# Designing a nanobody against the KH-like domain of Der

The target is the KH-like domain of the GTPase Der from Moorella thermoacetica.

Target sequence: RRVATGTLNAVVREAVLLTPPPSVKGQEVKIYYATQVKVKPPTFVFFTNRPEGVHFSYQRYLENQLRQAFGFEGTPIRLIFRRGR

Starting nanobody, numbered sequentially along its chain: QVQLVESGGGVVQPGRSLRLSCAASGFTISTYVTGWYRQAPGKQRELVARIYGKVGLPNYADSVKGRFTISRDNSKNTMYLQMNSLKPEDTAVYYCAARSLLRPPNRMEHWGQGTQVTVSS

Co-folded model of the target and the binder:
């Protein structure tokens, strides 16, 4: 299933506002936006200032928000974090 | 305190429509995942439809897609389920439910008392 990019980013923005990513080594972690790059399995790229700094528990949090919003329960989904602006 | 109150259930013939309402108090409905579940006798409770957060993104069980529509009126803090083309298989107690977006998505936190929907000729 493919998710519209605008809808994806509305969900991501709400999730980040509700629970911001924890800082890493005193530096703020920001999630700028996300895109869906594959549908089999659904794969989402998150652009961030610190891809190595997105803690595993926060990655799980984002995964849970995507499952709730888009109905991916029981479906493997992949999250990839890349440096962006 | 959080309360969810369902209304609109009843007995209808197959092919007819019903509209269920869920009045919420103690929280703002648009800041939660809220939805409808149903339980037929001898069966496990199952998701029917839900709405995610302020975005308002709906999801439906496959068995009701195209026939049921979930919606909400934020000014009345009320969620609705429009049930069209009702079938005997839709007979169940319907519950509204809610969960904060801060909780893991393993189950709903708050439940209404339920309203009976019976579809029979």

All structures and binding outcomes here are computed predictions, not assay results.

## Trial 1: K54R

What happens when this CDR2 lysine becomes arginine?

Prediction: The mutation is neutral in the calculation, so the starting design remains the template for further changes. Either residue hydrogen-bonds to target E14 through its backbone, which may explain why exchanging positive side chains matters little.

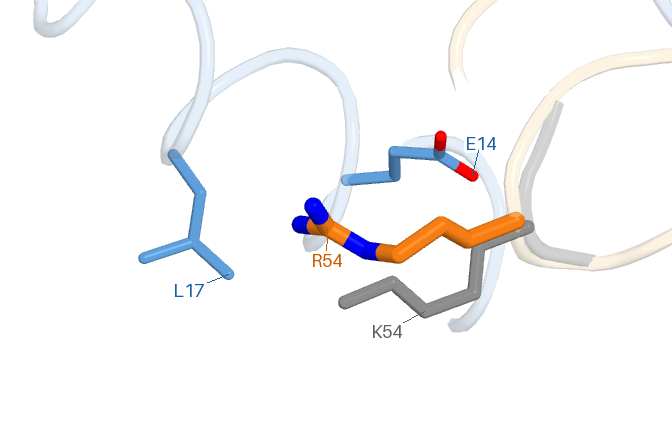
K54R near target E14 and L17, with the old side chain gray, the new one orange and target residues blue. Each close-up shows one of several predicted models, with close polar atoms joined by dashes; the text goes by what most predictions agree on, which may be fewer bonds.

## Trial 2: K54R, L57V and N106L

What if K54R comes with a shorter side chain at CDR2 position 57 and a leucine in CDR3?

Prediction: Predicted affinity increases, and all three mutations enter the template. Binder V57 keeps leucine's contacts with target T7 and F70, trading A69 for V11 on this largely nonpolar patch. Binder R54 retains the backbone bond, while L106 has no steady contact. No single mutation can be credited.

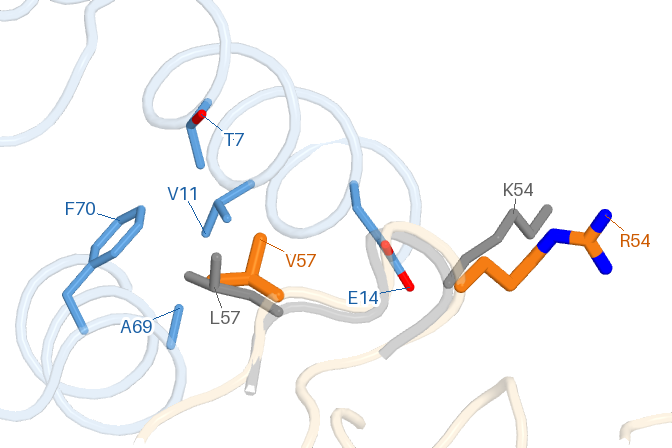
L57V and K54R with target T7, V11, E14, A69 and F70.

## Trial 3: Y52V, N59D and R103Y

How does the binder fare when CDR2 loses a ring and gains an acid, while CDR3 gains a tyrosine?

Prediction: The predicted loss is large, and the variant cannot be placed reliably. In the template, Y52 lies against target V11, Q68 and A69 and hydrogen-bonds to Q65. Valine lacks both ring and hydroxyl, a plausible cause, though N59D and R103Y may contribute.

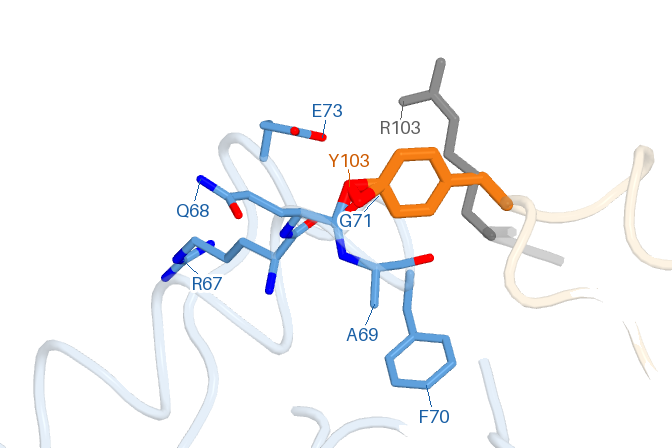
R103Y near target R67 to G71 and E73, with the template overlaid on the variant's pose.

## Trial 4: Y32T, P58E and P105V

What follows from replacing a CDR1 tyrosine and a proline in each of the other loops?

Prediction: The combination is probably disfavored by the calculation and is set aside. None of these positions holds the target steadily, although binder P58 grazes target A69. Removing prolines may loosen the loops, but the contacts offer no clear explanation.

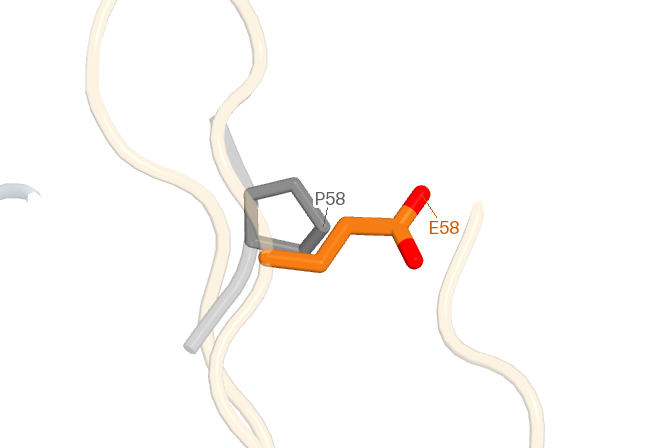
P58E, with no target residue close enough to draw.

## Trial 5: L101H

What does histidine do in place of this CDR3 leucine?

Prediction: The modelled interaction gets weaker, so leucine stays. Binder H101 still meets target L18 and adds a backbone hydrogen bond to Q65, but binder R50 loses contacts with target R67 and Q68. A polar ring may be a poorer partner for the nonpolar L18.

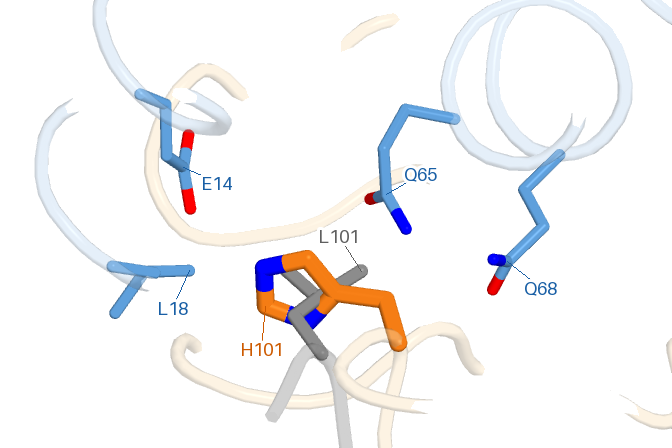
L101H with target E14, L18, Q65 and Q68.

## Trial 6: V33L

Does one extra carbon in CDR1 matter?

Prediction: V33L is predicted to be beneficial and joins the template. Both residues rest against target Q68, and no new contact appears. The longer leucine may simply fit that glutamine more closely.

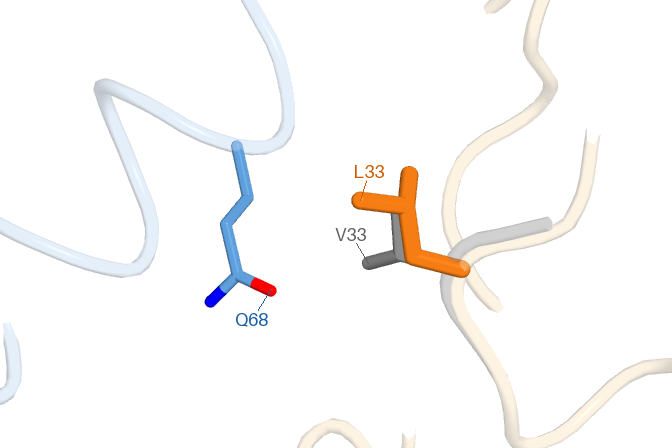
V33L beside target Q68.

## Trial 7: Y52M, R99L and L102M

How do flexible, nonpolar replacements fare across CDR2 and CDR3?

Prediction: Predicted affinity decreases sharply, with no dependable binding geometry, and the template stands. The mutations alter binder L102, which touches target L18, and R99, which only brushes Q68. They also remove the binder's Y52 ring and its hydrogen bond to target Q65, again a likely cause but not an isolated one.

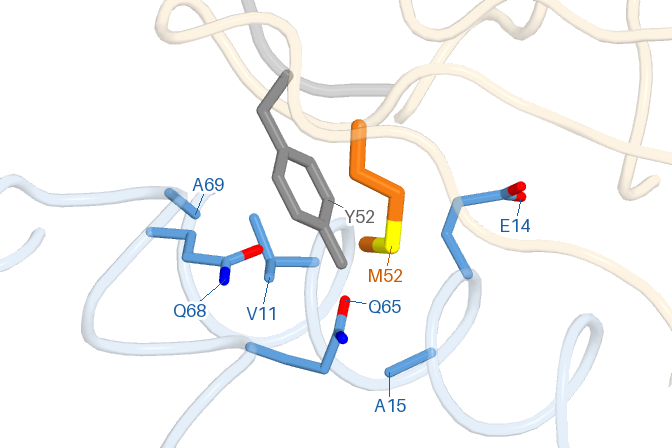
Y52M with target V11, E14, A15, Q65, Q68 and A69.

## Trial 8: I29S, Y32G and P104S

What happens when small residues enter CDR1 and CDR3?

Prediction: The calculation strongly disfavors this set and finds no trustworthy placement for it. None of the original residues contacts the target steadily, so direct contacts do not explain the result. They may instead support the shape of the loops.

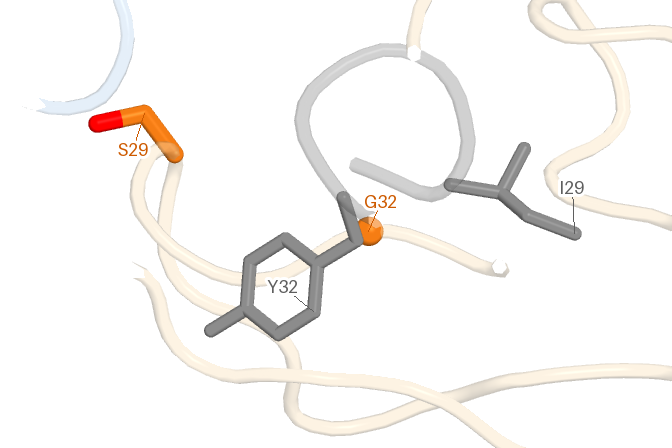
I29S and Y32G, with the template overlaid on the variant's pose and no target residue within drawing range.

## Trial 9: R54K, V57L and L106N

What if the mutations of trial 2 are reversed, now that L33 is present?

Prediction: Predicted affinity is about unchanged, and the template is kept. Binder L57 regains target A69, and binder R99 forms a salt bridge with target E73, while binder R103 loses contacts. The advantage seen in trial 2 appears to depend on the surrounding sequence.

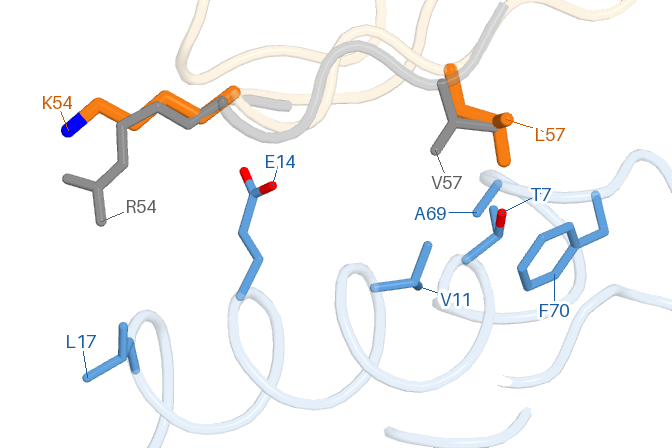
V57L and R54K with target T7, V11, E14, L17, A69 and F70.

## Trial 10: N59L

What comes of exchanging this polar CDR2 residue for leucine?

Prediction: The result is a predicted gain, and L59 is carried forward. Asparagine only skims target R1, A69 and F70, whereas leucine settles against F70. Covering that aromatic ring with a nonpolar side chain plausibly supplies the benefit.

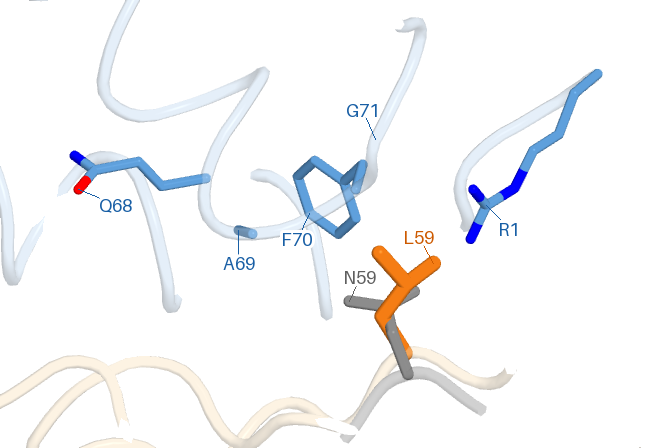
N59L with target R1, Q68, A69, F70 and G71.

## Trial 11: L59N, L101P and P105S

How does restoring N59 combine with relocating a CDR3 proline?

Prediction: The modelled interaction gets much weaker, so none is kept. Binder position 59 gives up its close fit to target F70. Binder P101 still touches target L18, but the backbone bond to Q65 disappears, perhaps because proline restricts the backbone and lacks an amide hydrogen. A new backbone bond from binder S105 to target Q68 evidently does not compensate.

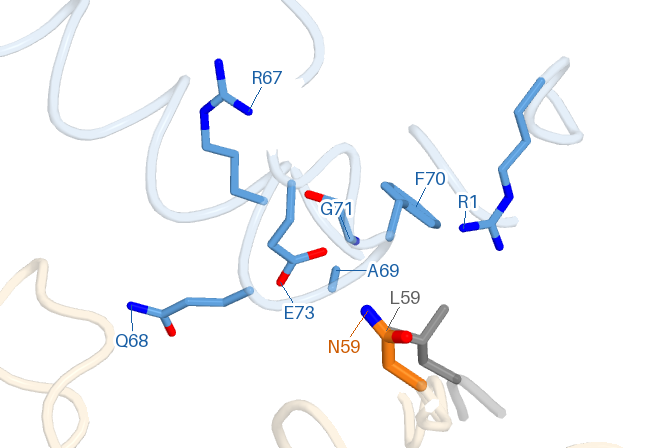
L59N with target R1, R67 to G71 and E73.

## Trial 12: Y52W, V55R and V57T

What if CDR2 receives a larger ring, a charge and a hydroxyl?

Prediction: This set is predicted to be strongly deleterious, and its position on the target is uncertain. The template's V55 and V57 cover target A10, V11 and F70, a surface likely ill suited to polar replacements. Tryptophan may also fit poorly where binder Y52 bonds to target Q65.

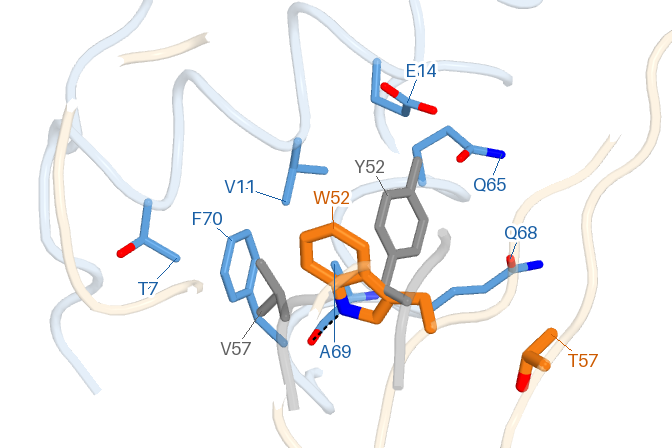
Y52W and V57T with target T7, V11, E14, Q65, Q68, A69 and F70.

## Trial 13: V57A

What does trimming this CDR2 valine do?

Prediction: Predicted affinity decreases, and valine stays. Alanine hardly reaches target T7, V11 and F70, all of which valine contacts. Since leucine also serves here, the patch seems to need more nonpolar bulk than a methyl group.

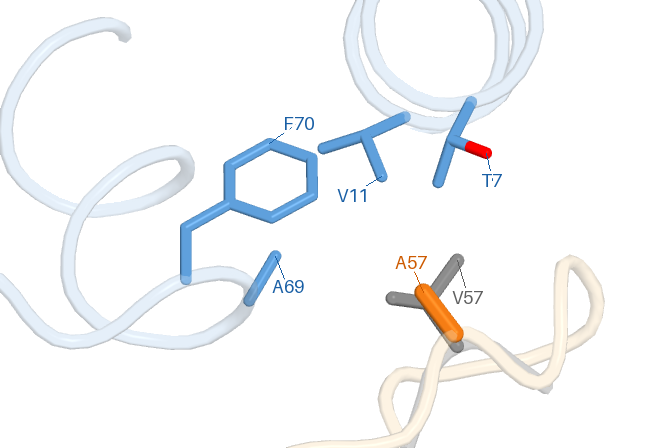
V57A with target T7, V11, A69 and F70.

## Trial 14: I29L, L59N and R99S

How does N59 fare alongside a conservative CDR1 swap and a shorter CDR3 residue?

Prediction: The combination is predicted to be neutral, leaving the template in place. The binder loses L59's fit against target F70 and R99's hydrogen bond to target Q68. Its L106 now meets target R67 and Q68, which may offset those losses.

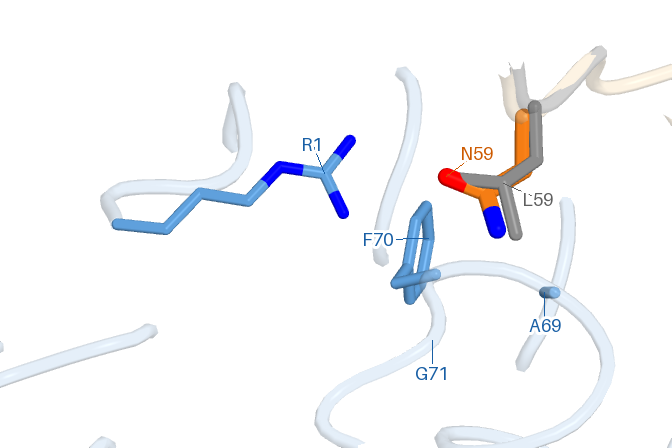
L59N with target R1, A69, F70 and G71.

## Trial 15: V55F

What is the effect of an aromatic ring at this CDR2 position?

Prediction: V55F is disfavored by the calculation and dropped. Valine touches target A10 and E14 and makes a backbone bond to E14. Phenylalanine lies against target R13 and E14 without that bond, while binder V57 and L101 lose nonpolar contacts. The ring may be bulky enough to shift the interface.

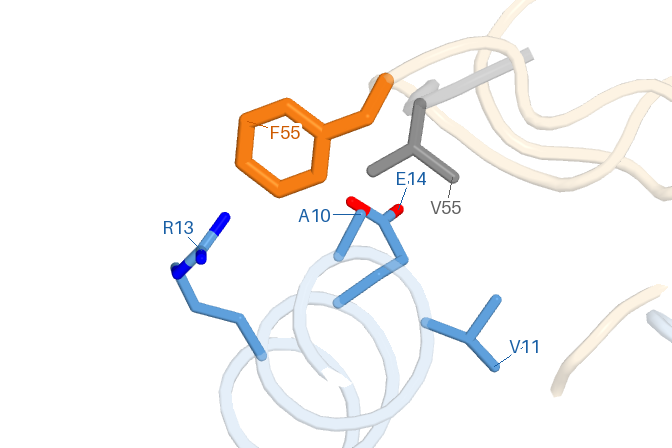
V55F with target A10, V11, R13 and E14.

## Trial 16: R50S

What happens when this long CDR2 arginine becomes serine?

Prediction: The modelled interaction stays about as strong, and the template keeps R50. Arginine hydrogen-bonds to the backbone of target R67 and Q68, while serine only grazes Q68. Those bonds may add little net benefit, since water can also satisfy such groups.

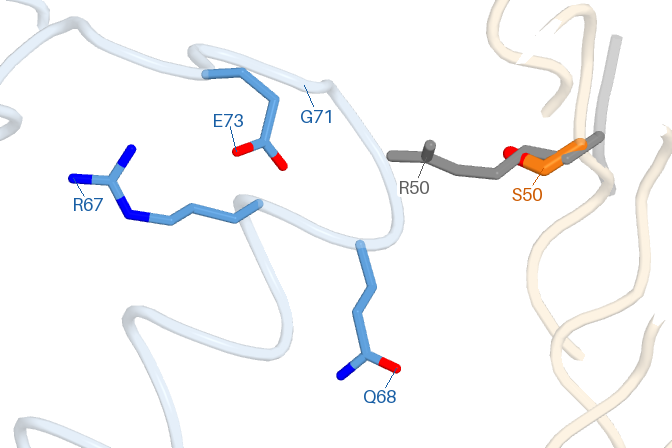
R50S with target R67, Q68, G71 and E73.

## Trial 17: R103S, P104G and P105S

What if three consecutive CDR3 residues become small and flexible?

Prediction: The modelled interaction gets stronger, and this variant becomes the template. None of the three holds the target steadily before or after, but binder L101 gains a backbone hydrogen bond to target Q68. Together, the mutations may let the loop settle more comfortably.

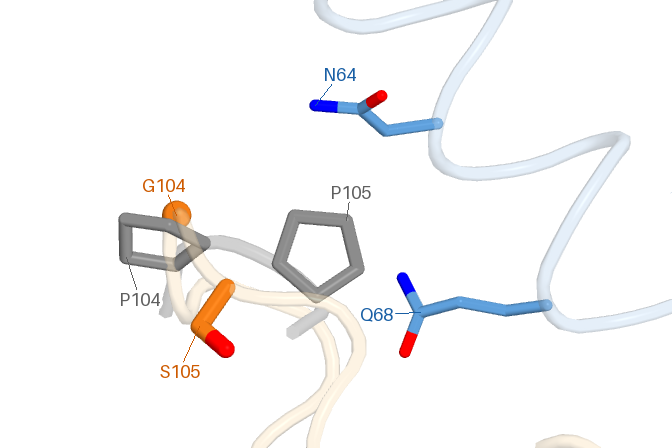
P104G and P105S near target N64 and Q68.

## Trial 18: R54H, L101T and L102Y

How does a CDR2 histidine combine with more polar replacements for two CDR3 leucines?

Prediction: A predicted loss follows, so the template holds. Binder H54 keeps the backbone bond to target E14, but T101 loses target L18 and the bond to Q68. Binder position 102 moves from target Y61 to L18 and T19, and binder V57 and L59 shed contacts. Poorer nonpolar packing is a plausible cause.

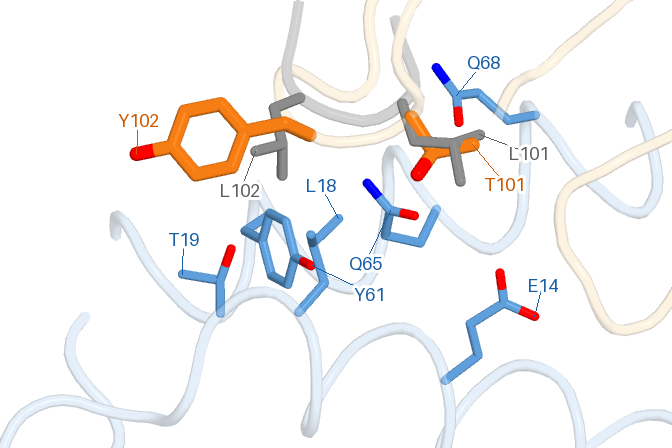
L101T and L102Y with target E14, L18, T19, Y61, Q65 and Q68.

## Trial 19: P58T, L59N and E109Q

What results from two polar residues in CDR2 and one less charge in CDR3?

Prediction: Predicted affinity decreases, and the set is not adopted. Binder N59 touches target F70 and hydrogen-bonds to R1 and the A69 backbone, yet binder R50, V55 and V57 lose contacts. Q109 has no steady partner. Replacing P58 may reshape CDR2, though this trial cannot separate the effects.

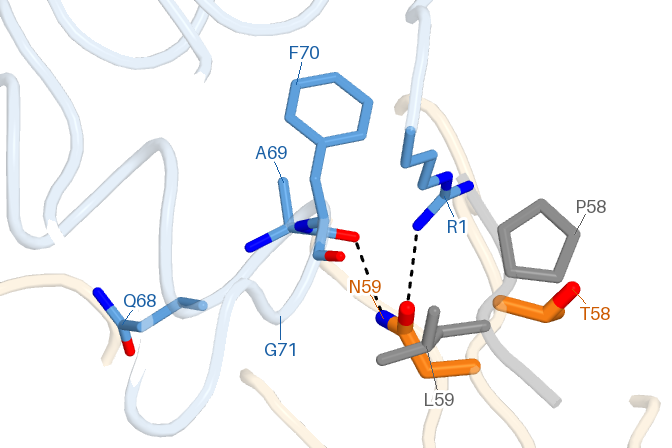
L59N and P58T with target R1, Q68, A69, F70 and G71.

## The resulting design

The best design is that of trial 17, carrying V33L, K54R, L57V, N59L, R103S, P104G, P105S and N106L. It shows a large predicted gain over the start, and its interface is modelled with confidence.

Final sequence: QVQLVESGGGVVQPGRSLRLSCAASGFTISTYLTGWYRQAPGKQRELVARIYGRVGVPLYADSVKGRFTISRDNSKNTMYLQMNSLKPEDTAVYYCAARSLLSGSLRMEHWGQGTQVTVSS

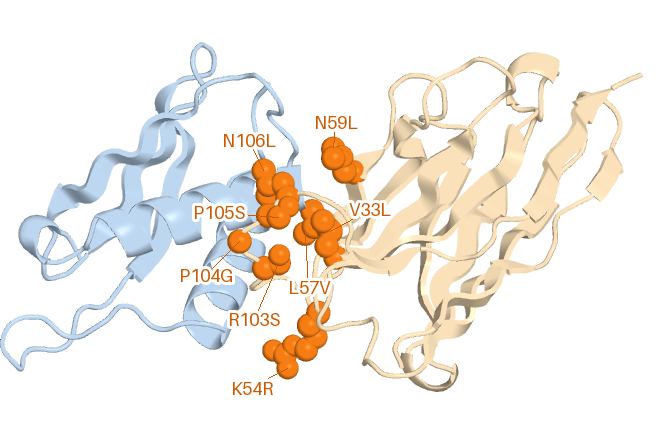
The final complex, with the target pale blue, the binder pale orange and side chains that differ from the start as orange spheres.

## What this target wants

The predictions favor an interface built around CDR2, with tyrosine at binder position 52 lying across target V11, Q68 and A69 and bonding to Q65. Every set that replaces it brings a large predicted loss, although it is never changed alone.

Around it, the calculation favors medium-sized aliphatic side chains: binder V55 against target A10, valine or leucine at 57 against target T7 and F70, L59 against target F70, L33 against target Q68, and L101 against target L18. Backbone hydrogen bonds link binder positions 54 and 55 to target E14, and 101 to target Q65 and Q68. Small, flexible residues at binder positions 103 to 105 are favored as a group, while 54 accepts lysine or arginine and 50 tolerates serine.

The predictions argue against alanine at binder position 57, phenylalanine at 55 and histidine at 101. They also disfavor combinations that put proline or threonine at 101, or that shrink I29 and Y32 together, even though those CDR1 residues have no steady contact with the target.